Designing a minibinder against a DUF3316 domain-containing protein

The site on this target, a DUF3316 domain-containing protein from Gammaproteobacteria, posed a problem of mixed chemistry. Its strands and adjoining loops placed aromatic and aliphatic side chains beside amides, carboxylates and arginines. A binder had to cover the greasy parts while accommodating polar groups that would otherwise be satisfied by water. All structures and outcomes described here were computed, and none came from a binding measurement.

Target sequence: MHNLRPLNFSKKLTCSLNAILLTLTLTIVNQAVADETTIVTIPTMNDARVFAEFKDKMPAVVNYFTKSTEEDVIGFYQKEYGQALNQERKRGRLTLNFSQEKHDIRVVISQQNHLRQVDVIIENSTSK

Starting 64-residue minibinder: DIEEEIKELLKELGLEGVTPETVSPVSYMMIRMLLTPEIYNGNLSEEDKEEVKEEVLEILRKYQ

Co-folded model of the target and the binder:
């Protein structure tokens, strides 16, 4: 199958005034909240190298790699989401679960060579 | 090359029908991220393989 990425566009002219508009695109993310399809922002470590993400529907998912330690990643997400409800480790892979009012958040931290692989999955909470 | 190792591990788990063409992109991404560290570590016991298989099946049940 040839489902690889087609490549990039030839770039031409998106540059000059659009550089200023790119600064304003940070506000466009906020406008997506007005639609039926809610986009959730997933915070990542400052040195994250994002490998894959799905953010246009739930579950919202990001997979990234960081040079930060496991402890630093844990601290980062606990600052974002409060203390983890639980932590589980299986075969070295650490899972943290968090809850916010409308969302359940799962952060999975694995070792990959000299980096940490981090997966963040956000889902709508199931109310009872 | 990692993709071939993922394919071989899925076959070892009895899950060779799980491919990028047969499951949702989100499901496959989660399965890949589950399996990649196991391939790196390389030492799954048979008990660990059963556990990993069940984790793959859970991803499919929940996100497929």
């Amino acid at each position: 199958m040839h489902n690889l990425r087609p490549l990039n566009f030839s770039k031409k002219l998106t540059c000059s005034l659009n550089a200023i508009l790119l600064t304003l695109t940070l506000t466009i993310v906020n406008q997506a909240v007005a639609d039926e399809t809610t986009i959730v922002t997933i915070p990542t470590m400052n040195d994250a190298r994002v490998f894959a993400e799905f953010k246009d529907k739930m579950p919202a998912v990001v997979n990234y790699f960081t040079k930060s330690t496991e402890e630093d990643v844990i601290g980062f997400y606990q600052k974002e989401y409060g203390q983890a409800l639980n932590q589980e480790r299986k075969r070295g892979r650490l899972t943290l679960n968090f809850s916010q009012e409308k969302h359940d958040i799962r952060v999975v931290i694995s070792q990959q060579n000299h980096l940490r692989q981090v997966d963040v999955i956000i889902e709508n909470s199931t109310s009872k | 090359d990692i993709e071939e190792e993922i394919k071989e591990l899925l076959k070892e788990l009895g899950l060779e029908g799980v491919t990028p063409e047969t499951v949702s992109p989100v499901s496959y991404m989660m399965i890949r991220m589950l399996l990649t560290p196991e391939i790196y570590n390389g030492n799954l016991s048979e008990e660990d393989k059963e556990e990993v298989k069940e984790e793959v099946l859970e991803i499919l049940r929940k996100y497929q």

In the starting model, the binder's second helix ran from the target's hydrophobic F51, F54 and V61, across its polar N63, Q117 and D119, toward its N113. The third helix brought acidic side chains to target R91 and R93 and ended near target P59, R106 and E123. Each mutant was made from the running best and compared with it, and every replacement was in the binder.

The first mutant carried V26I in the second helix, where valine had rested against target F54. Predicted affinity increased. Isoleucine kept that contact and also reached target V61, so its extra carbon probably filled a little more of the hydrophobic patch. V26I was carried forward.

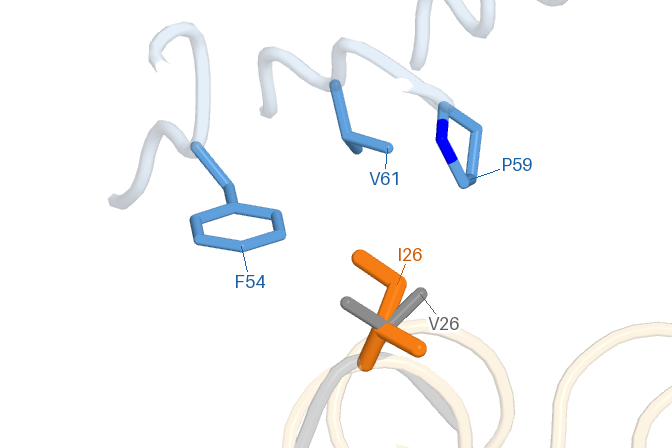
V26I near target F54, P59 and V61, with the old binder laid onto the new pose, the old side chain in gray, the new one in orange and target residues in blue. Here and below, any dashes link polar atoms that lie close in one sampled model; a bond that most other predictions lack is treated as absent in the text.

N41W, at the far end of the same helix, replaced an asparagine that only grazed target Q111. The calculation strongly disfavored it, and N41 stayed. No reliable binding arrangement emerged for the mutant. An indole may have been too bulky for this edge of the site, although there were no contacts to test that idea against.

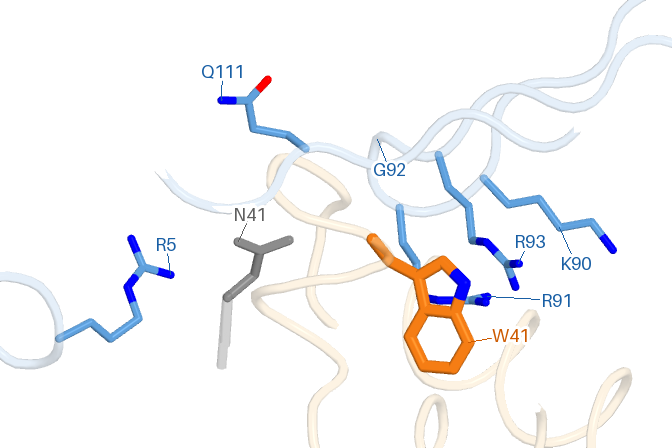
N41W laid onto the earlier design's pose, with target K90, R91, G92, R93 and Q111.

E38R reversed the charge of a second-helix glutamate that lay against target R91 and formed a salt bridge with it. Predicted affinity was far lower, and the replacement was dropped. The binder could no longer be placed with confidence, plausibly because a positive side chain now faced an arginine-rich part of the target.

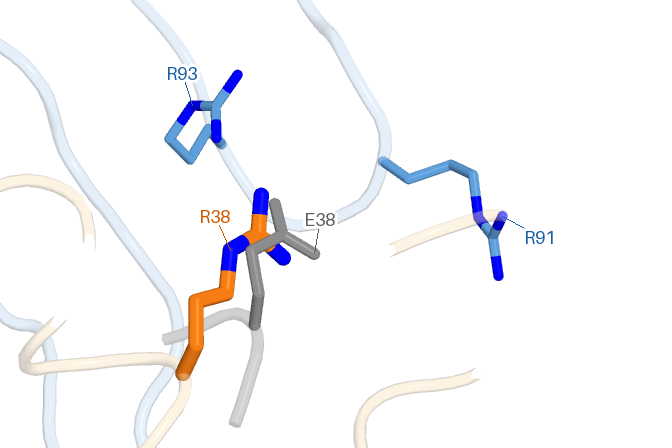
E38R beside target R91 and R93.

L34E put a carboxylate in the second helix where leucine had made only glancing contact with target R91 and R93. This mutant was expected to be a weaker binder and was not kept. The glutamate formed salt bridges with both arginines and a backbone hydrogen bond with R93, and binder E38 also paired with R93. However, binder E55 lost its bridge to that arginine, and binder Y63 lost its hydrogen bond to target R106. The added acid may have competed for partners that were already engaged, gaining too little to repay the cost of shedding water.

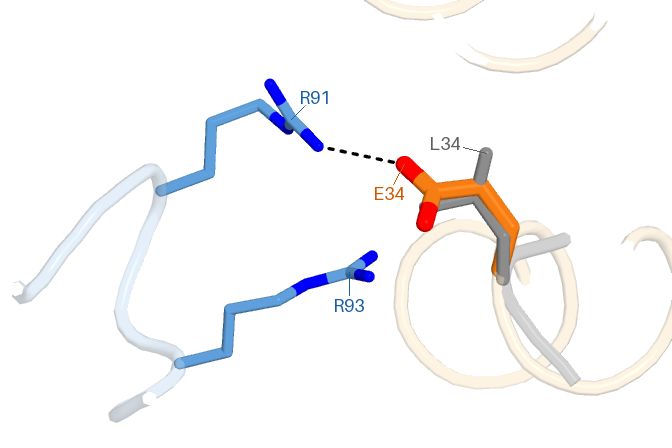
L34E with target R91 and R93.

E38P exchanged the glutamate paired with target R91 for proline. The change was predicted to be severely damaging, so E38 remained. Proline made no lasting contact with the target. It removed the negative charge and also a backbone NH that helices normally use for hydrogen bonding, and either loss could have contributed.

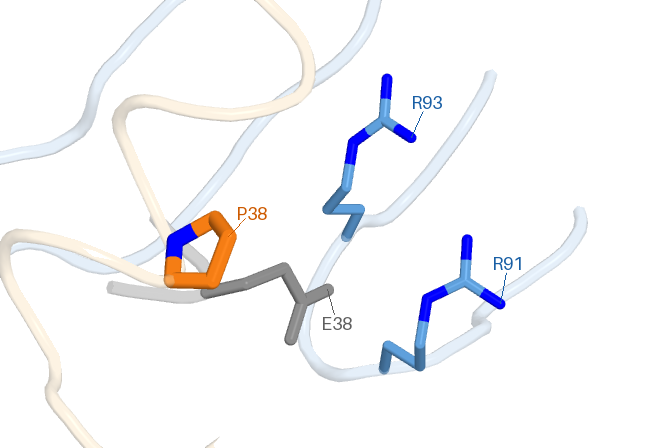
E38P and the target arginines R91 and R93.

I26P replaced the isoleucine that touched target F54 and V61. Predicted affinity decreased sharply, and isoleucine was retained. Proline still met F54 but no longer reached V61, which binder M30 touched instead, and binder E38 stopped packing against target R91. The short ring probably covered the patch less well and may have strained the helix.

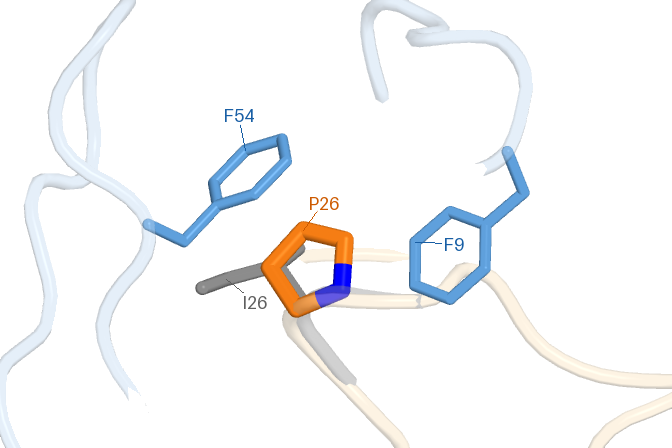
I26P with target F9 and F54, the old binder laid onto the new pose.

The next mutant combined M29L and T36S in the second helix. Methionine had lain across target A52, F54 and V61, while threonine had just brushed target Q112 and Q117. The pair was favored by the calculation, and both replacements entered the running best. Leucine touched F54 and V61 but not A52, and serine remained as peripheral as threonine. The contacts did not explain the gain. A less flexible leucine might cost less to fix in place, but neither replacement was tested alone.

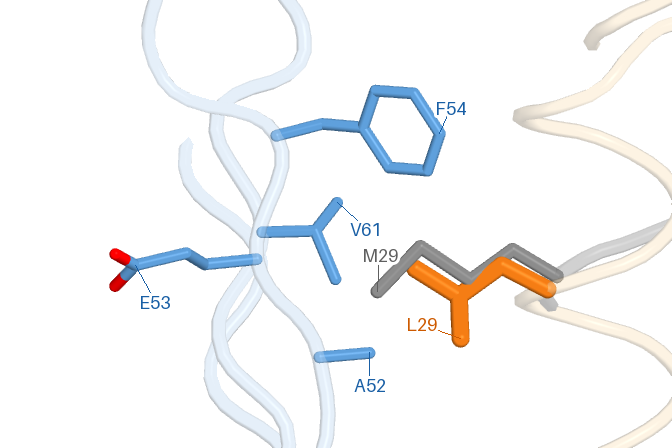
M29L against target A52, E53, F54 and V61.

N41W was then tried in this new background, where the asparagine formed a hydrogen bond to the backbone of target Q111. Predicted affinity was again much lower, and the mutant was discarded. As before, it gave no dependable model of the complex. The repeat suggested that a compact amide suited this position far better than a large aromatic ring.

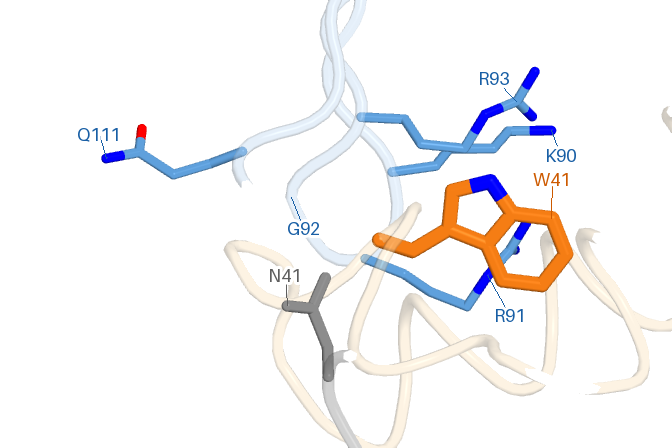
N41W superposed on the earlier design's pose, near target K90, R91, G92, R93 and Q111.

Y63F removed the hydroxyl from a third-helix tyrosine that leaned on target P59 and E123 and hydrogen-bonded to target R106 and E123. The calculation disfavored it, and tyrosine stayed. Phenylalanine settled against target P59, V61 and I121, while the packing of binder L29, M30 and M33 rearranged. Its hydrophobic contacts apparently did not make up for the lost hydrogen bonds.

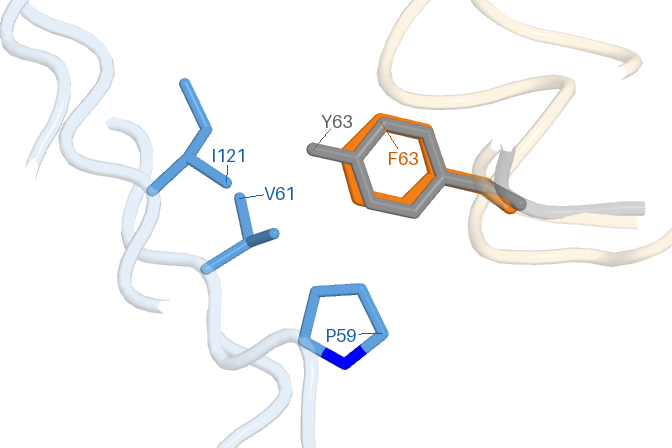
Y63F among target P59, V61 and I121, with the old binder laid onto the new pose.

M33H and L34E were made together in the middle of the second helix. Methionine had contacted target V61, N63 and D119, with a backbone hydrogen bond to target Q117, and leucine had rested on target R93. The mutant was expected to be a much weaker binder and was set aside. Histidine touched target V108, Q117 and D119 and hydrogen-bonded to target S110 and D119, while glutamate bridged to target R91 and R93. The whole binder shifted, losing the contact of its P37 with target Q117 and the bond from its N41 to target Q111. The new polar contacts may have come at the expense of the overall fit, though the share of each replacement was unclear.

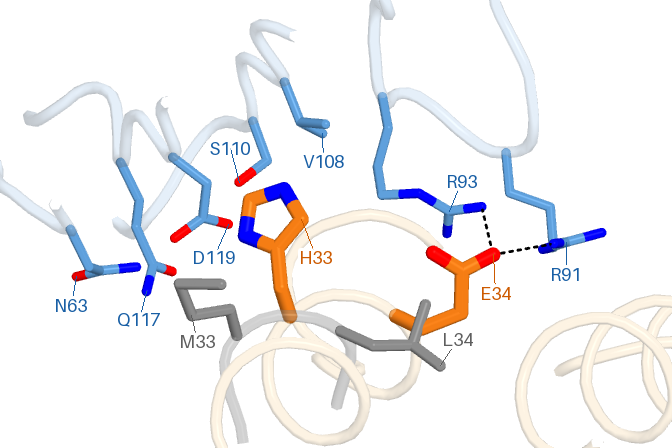
M33H and L34E with target N63, R91, R93, V108, S110, Q117 and D119.

M33S put a small hydroxyl side chain in place of the same methionine, over target V61, N63 and D119. It was predicted to be advantageous and joined the running best. Serine hydrogen-bonded to N63 and D119, with backbone hydrogen bonds to target R93 and Q117. Nearby, binder S36 gained a bond to target Q112 and binder L29 reached target F51 and N63, although binder I26 and L29 both lost touch with V61. A small polar residue probably matched this polar center better than methionine while leaving the helix room to settle.

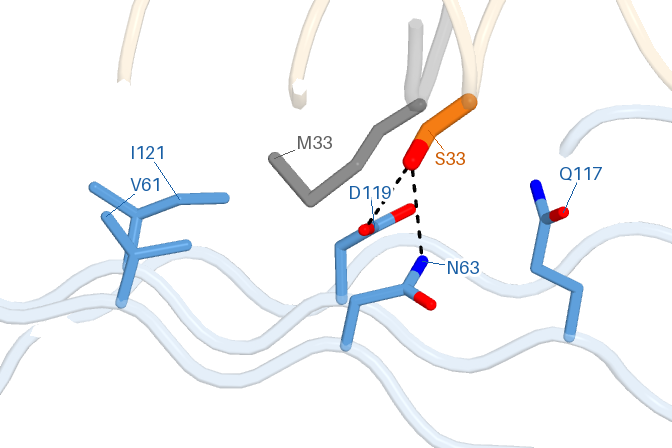
M33S facing target V61, N63, Q117, D119 and I121.

L29Y introduced an aromatic ring where leucine now nestled among target F51, A52, F54 and N63. Predicted affinity decreased greatly, so leucine was kept. Tyrosine preserved the contacts with F51, A52 and F54 but not N63, and binder Y63 came away from target I121. The ring may have been too large for the space, although these modest changes only partly accounted for the size of the penalty.

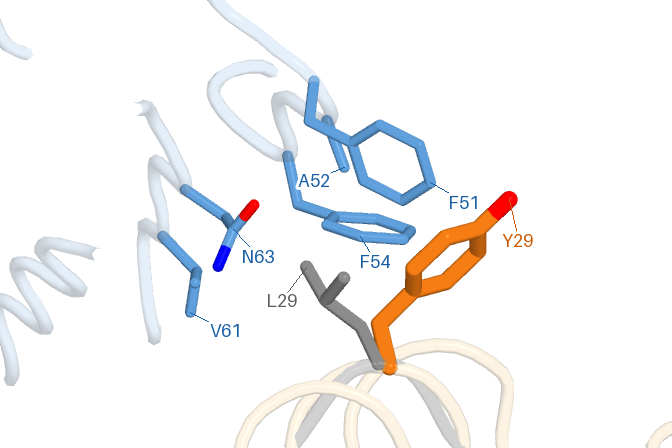
L29Y among target F51, A52, F54, V61 and N63.

K62N, near the end of the third helix, removed a lysine that formed a salt bridge with target E123 but also sat close to the positive charge of target R106. It was strongly disfavored by the calculation and was not adopted. No trustworthy placement of the binder was found. Lysine's length or charge seemed to matter more than any relief from repulsion.

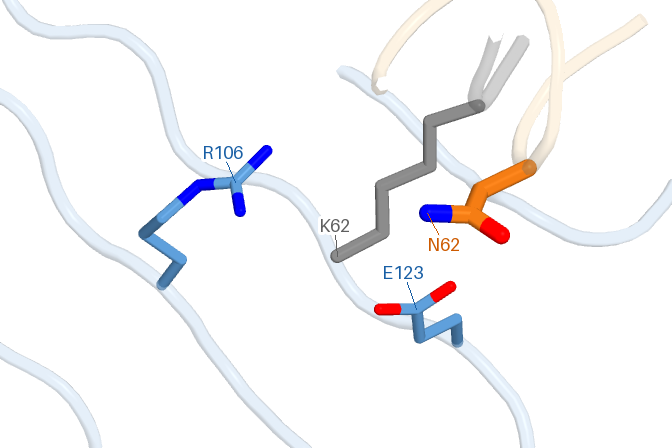
K62N near target R106 and E123.

E38D shortened the acid that formed a salt bridge with target R91. The replacement was predicted to be tolerated, with essentially no change, and the running best kept glutamate. Aspartate had no persistent target contact, binder S33 traded a hydrogen bond to target N63 for one to target Q117, and binder P37 left target S110. Set beside the arginine and proline mutants, this suggested that a negative charge near R91 mattered more than a particular salt bridge.

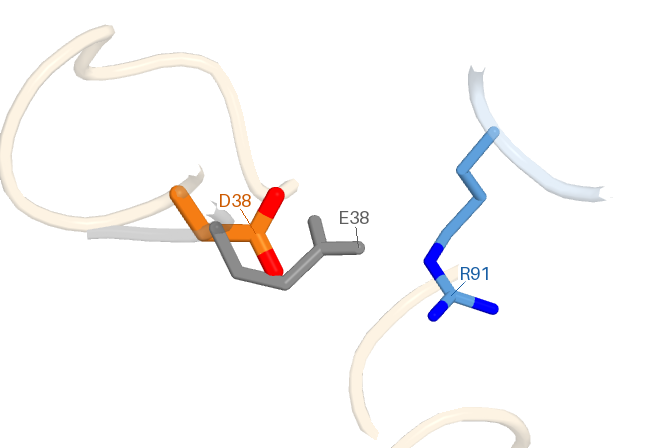
E38D beside target R91.

N41D turned the amide that lightly touched target Q111 into a carboxylate of nearly the same size. Predicted affinity was far lower, and asparagine was retained. Aspartate held no stable contact, and the only other change was that binder Y63 regained its packing on target E123, so the contacts offered little explanation. Since both tryptophan and aspartate fared badly, bulk alone could not account for this position, and the neutral amide itself may have been important.

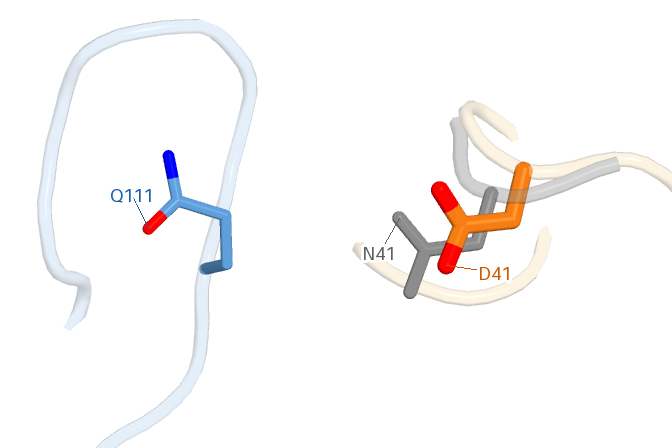
N41D beside target Q111.

Y40M replaced a tyrosine late in the second helix that lay against target Q112. The mutant was expected to be a stronger binder and became the running best. Methionine touched the same glutamine, while binder S33 gained a hydrogen bond to target Q117 and lost the one to target N63. That switch had also accompanied E38D without benefit, so it was an unlikely explanation by itself. A slimmer, more flexible side chain may simply have fitted this edge better.

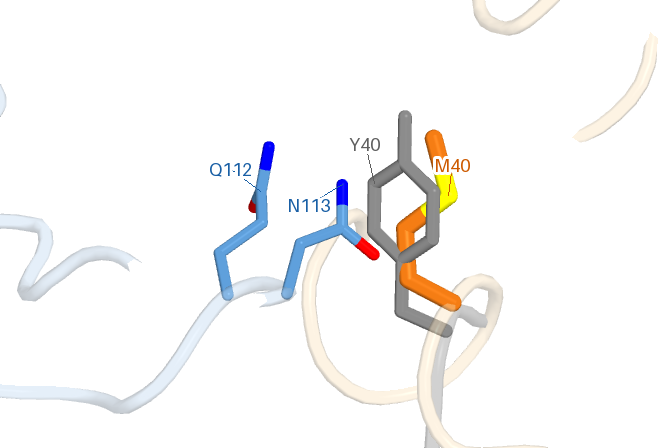
Y40M with target Q112 and N113.

Another mutant paired L29I with E38A. Leucine had contacted target F51, A52, F54 and N63, and glutamate had formed the salt bridge with target R91. The combination was predicted to be highly damaging, and neither replacement was kept. Isoleucine lost F51, and alanine scarcely reached R91. Binder P37 and N41 made new contacts around target R91 to R93, but binder S33 lost its hydrogen bonds to target Q117. Losing the acid fitted the earlier pattern at position 38, though the altered branching at position 29 could also have contributed.

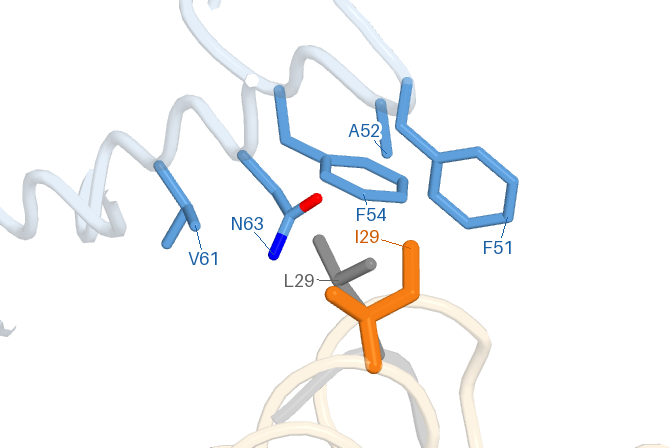
L29I against target F51, A52, F54, V61 and N63.

I26R and S33P together changed the isoleucine on target F54 and V61 and the serine hydrogen-bonded to target R93, Q117 and D119. Predicted affinity decreased steeply, and the running best stood. Arginine formed a salt bridge with target D56 and a hydrogen bond to the backbone of target P59, but approached the like charge of target K57. Proline touched target V108 and D119 without any of serine's hydrogen bonds. The binder moved, separating its E38 from target R91 and its M40 from target Q112. A proline in mid-helix and a charge at the hydrophobic patch were both plausible causes.

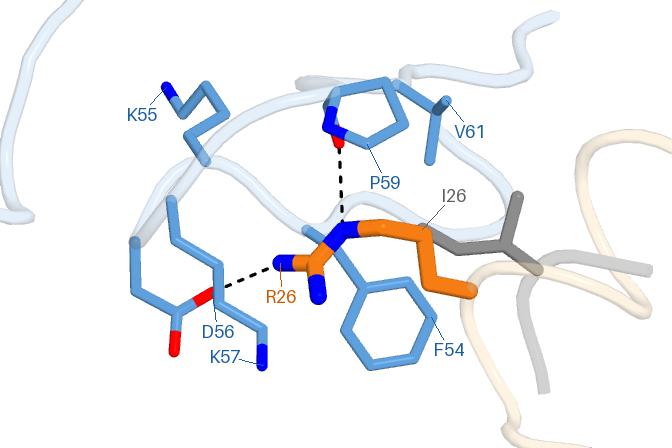
I26R near target F54, D56, K57, P59 and V61.

K62W replaced the third-helix lysine, which in the running best remained near target R106 but no longer showed a salt bridge to target E123. The calculation heavily disfavored the mutant, and lysine stayed. The bound arrangement could not be predicted reliably. As with asparagine, losing a long, positive side chain appeared costly, but the lysine's own contacts did not reveal why.

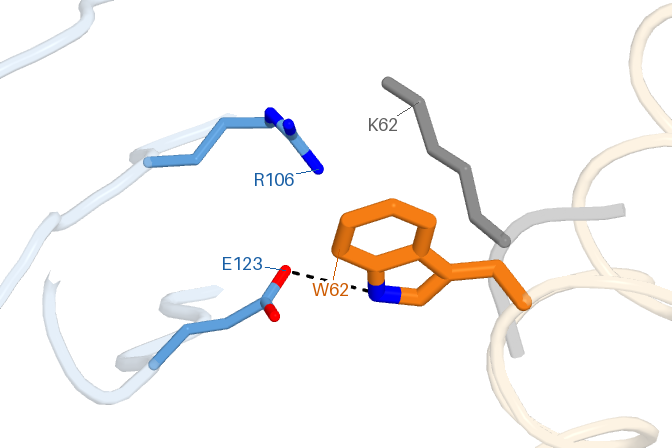
K62W near target R106 and E123.

The best design overall carried V26I, M29L, M33S, T36S and Y40M. Its predicted affinity was far higher than that of the starting design, and its interface was modelled with confidence.

Final sequence: DIEEEIKELLKELGLEGVTPETVSPISYLMIRSLLSPEIMNGNLSEEDKEEVKEEVLEILRKYQ

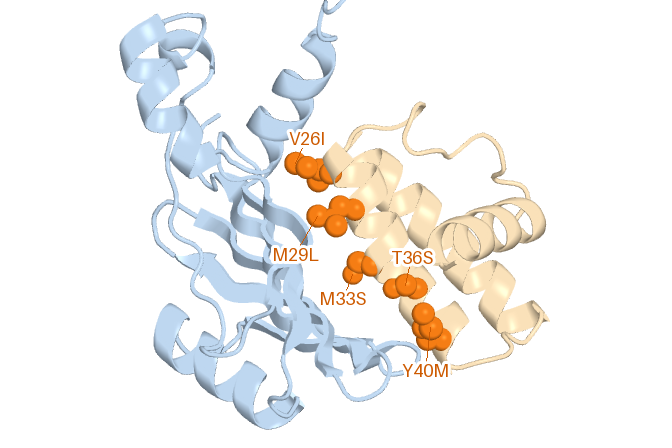
The whole final complex, with the target in pale blue, the binder in pale orange and the side chains that differ from the start as orange spheres.

Taken together, the predictions favored medium-sized aliphatic side chains over the target's hydrophobic patch, with binder I26 on target F54 and V61 and binder L29 among target F51, A52, F54 and N63. At the polar center they favored a small hydrogen-bonding residue, binder S33, facing target Q117 and D119. Toward target Q111 and Q112, they preferred methionine to tyrosine at binder position 40 and a neutral asparagine at position 41. Binder S36 also bonded to Q112, although its own contribution was never isolated. Target R91 was best met by an acid at binder position 38, either glutamate or aspartate, alongside binder E51 and E55. Near target R106, the calculation favored keeping both binder K62 and the hydroxyl of binder Y63.

The predictions disfavored proline at the second-helix positions tried, large aromatic rings at binder positions 29, 41 and 62, a positive charge at 38, and added acids at 34 or 41. Several mutants gained salt bridges or hydrogen bonds and still had lower predicted affinity, so a new contact was a poor guide unless the rest of the interface stayed in place.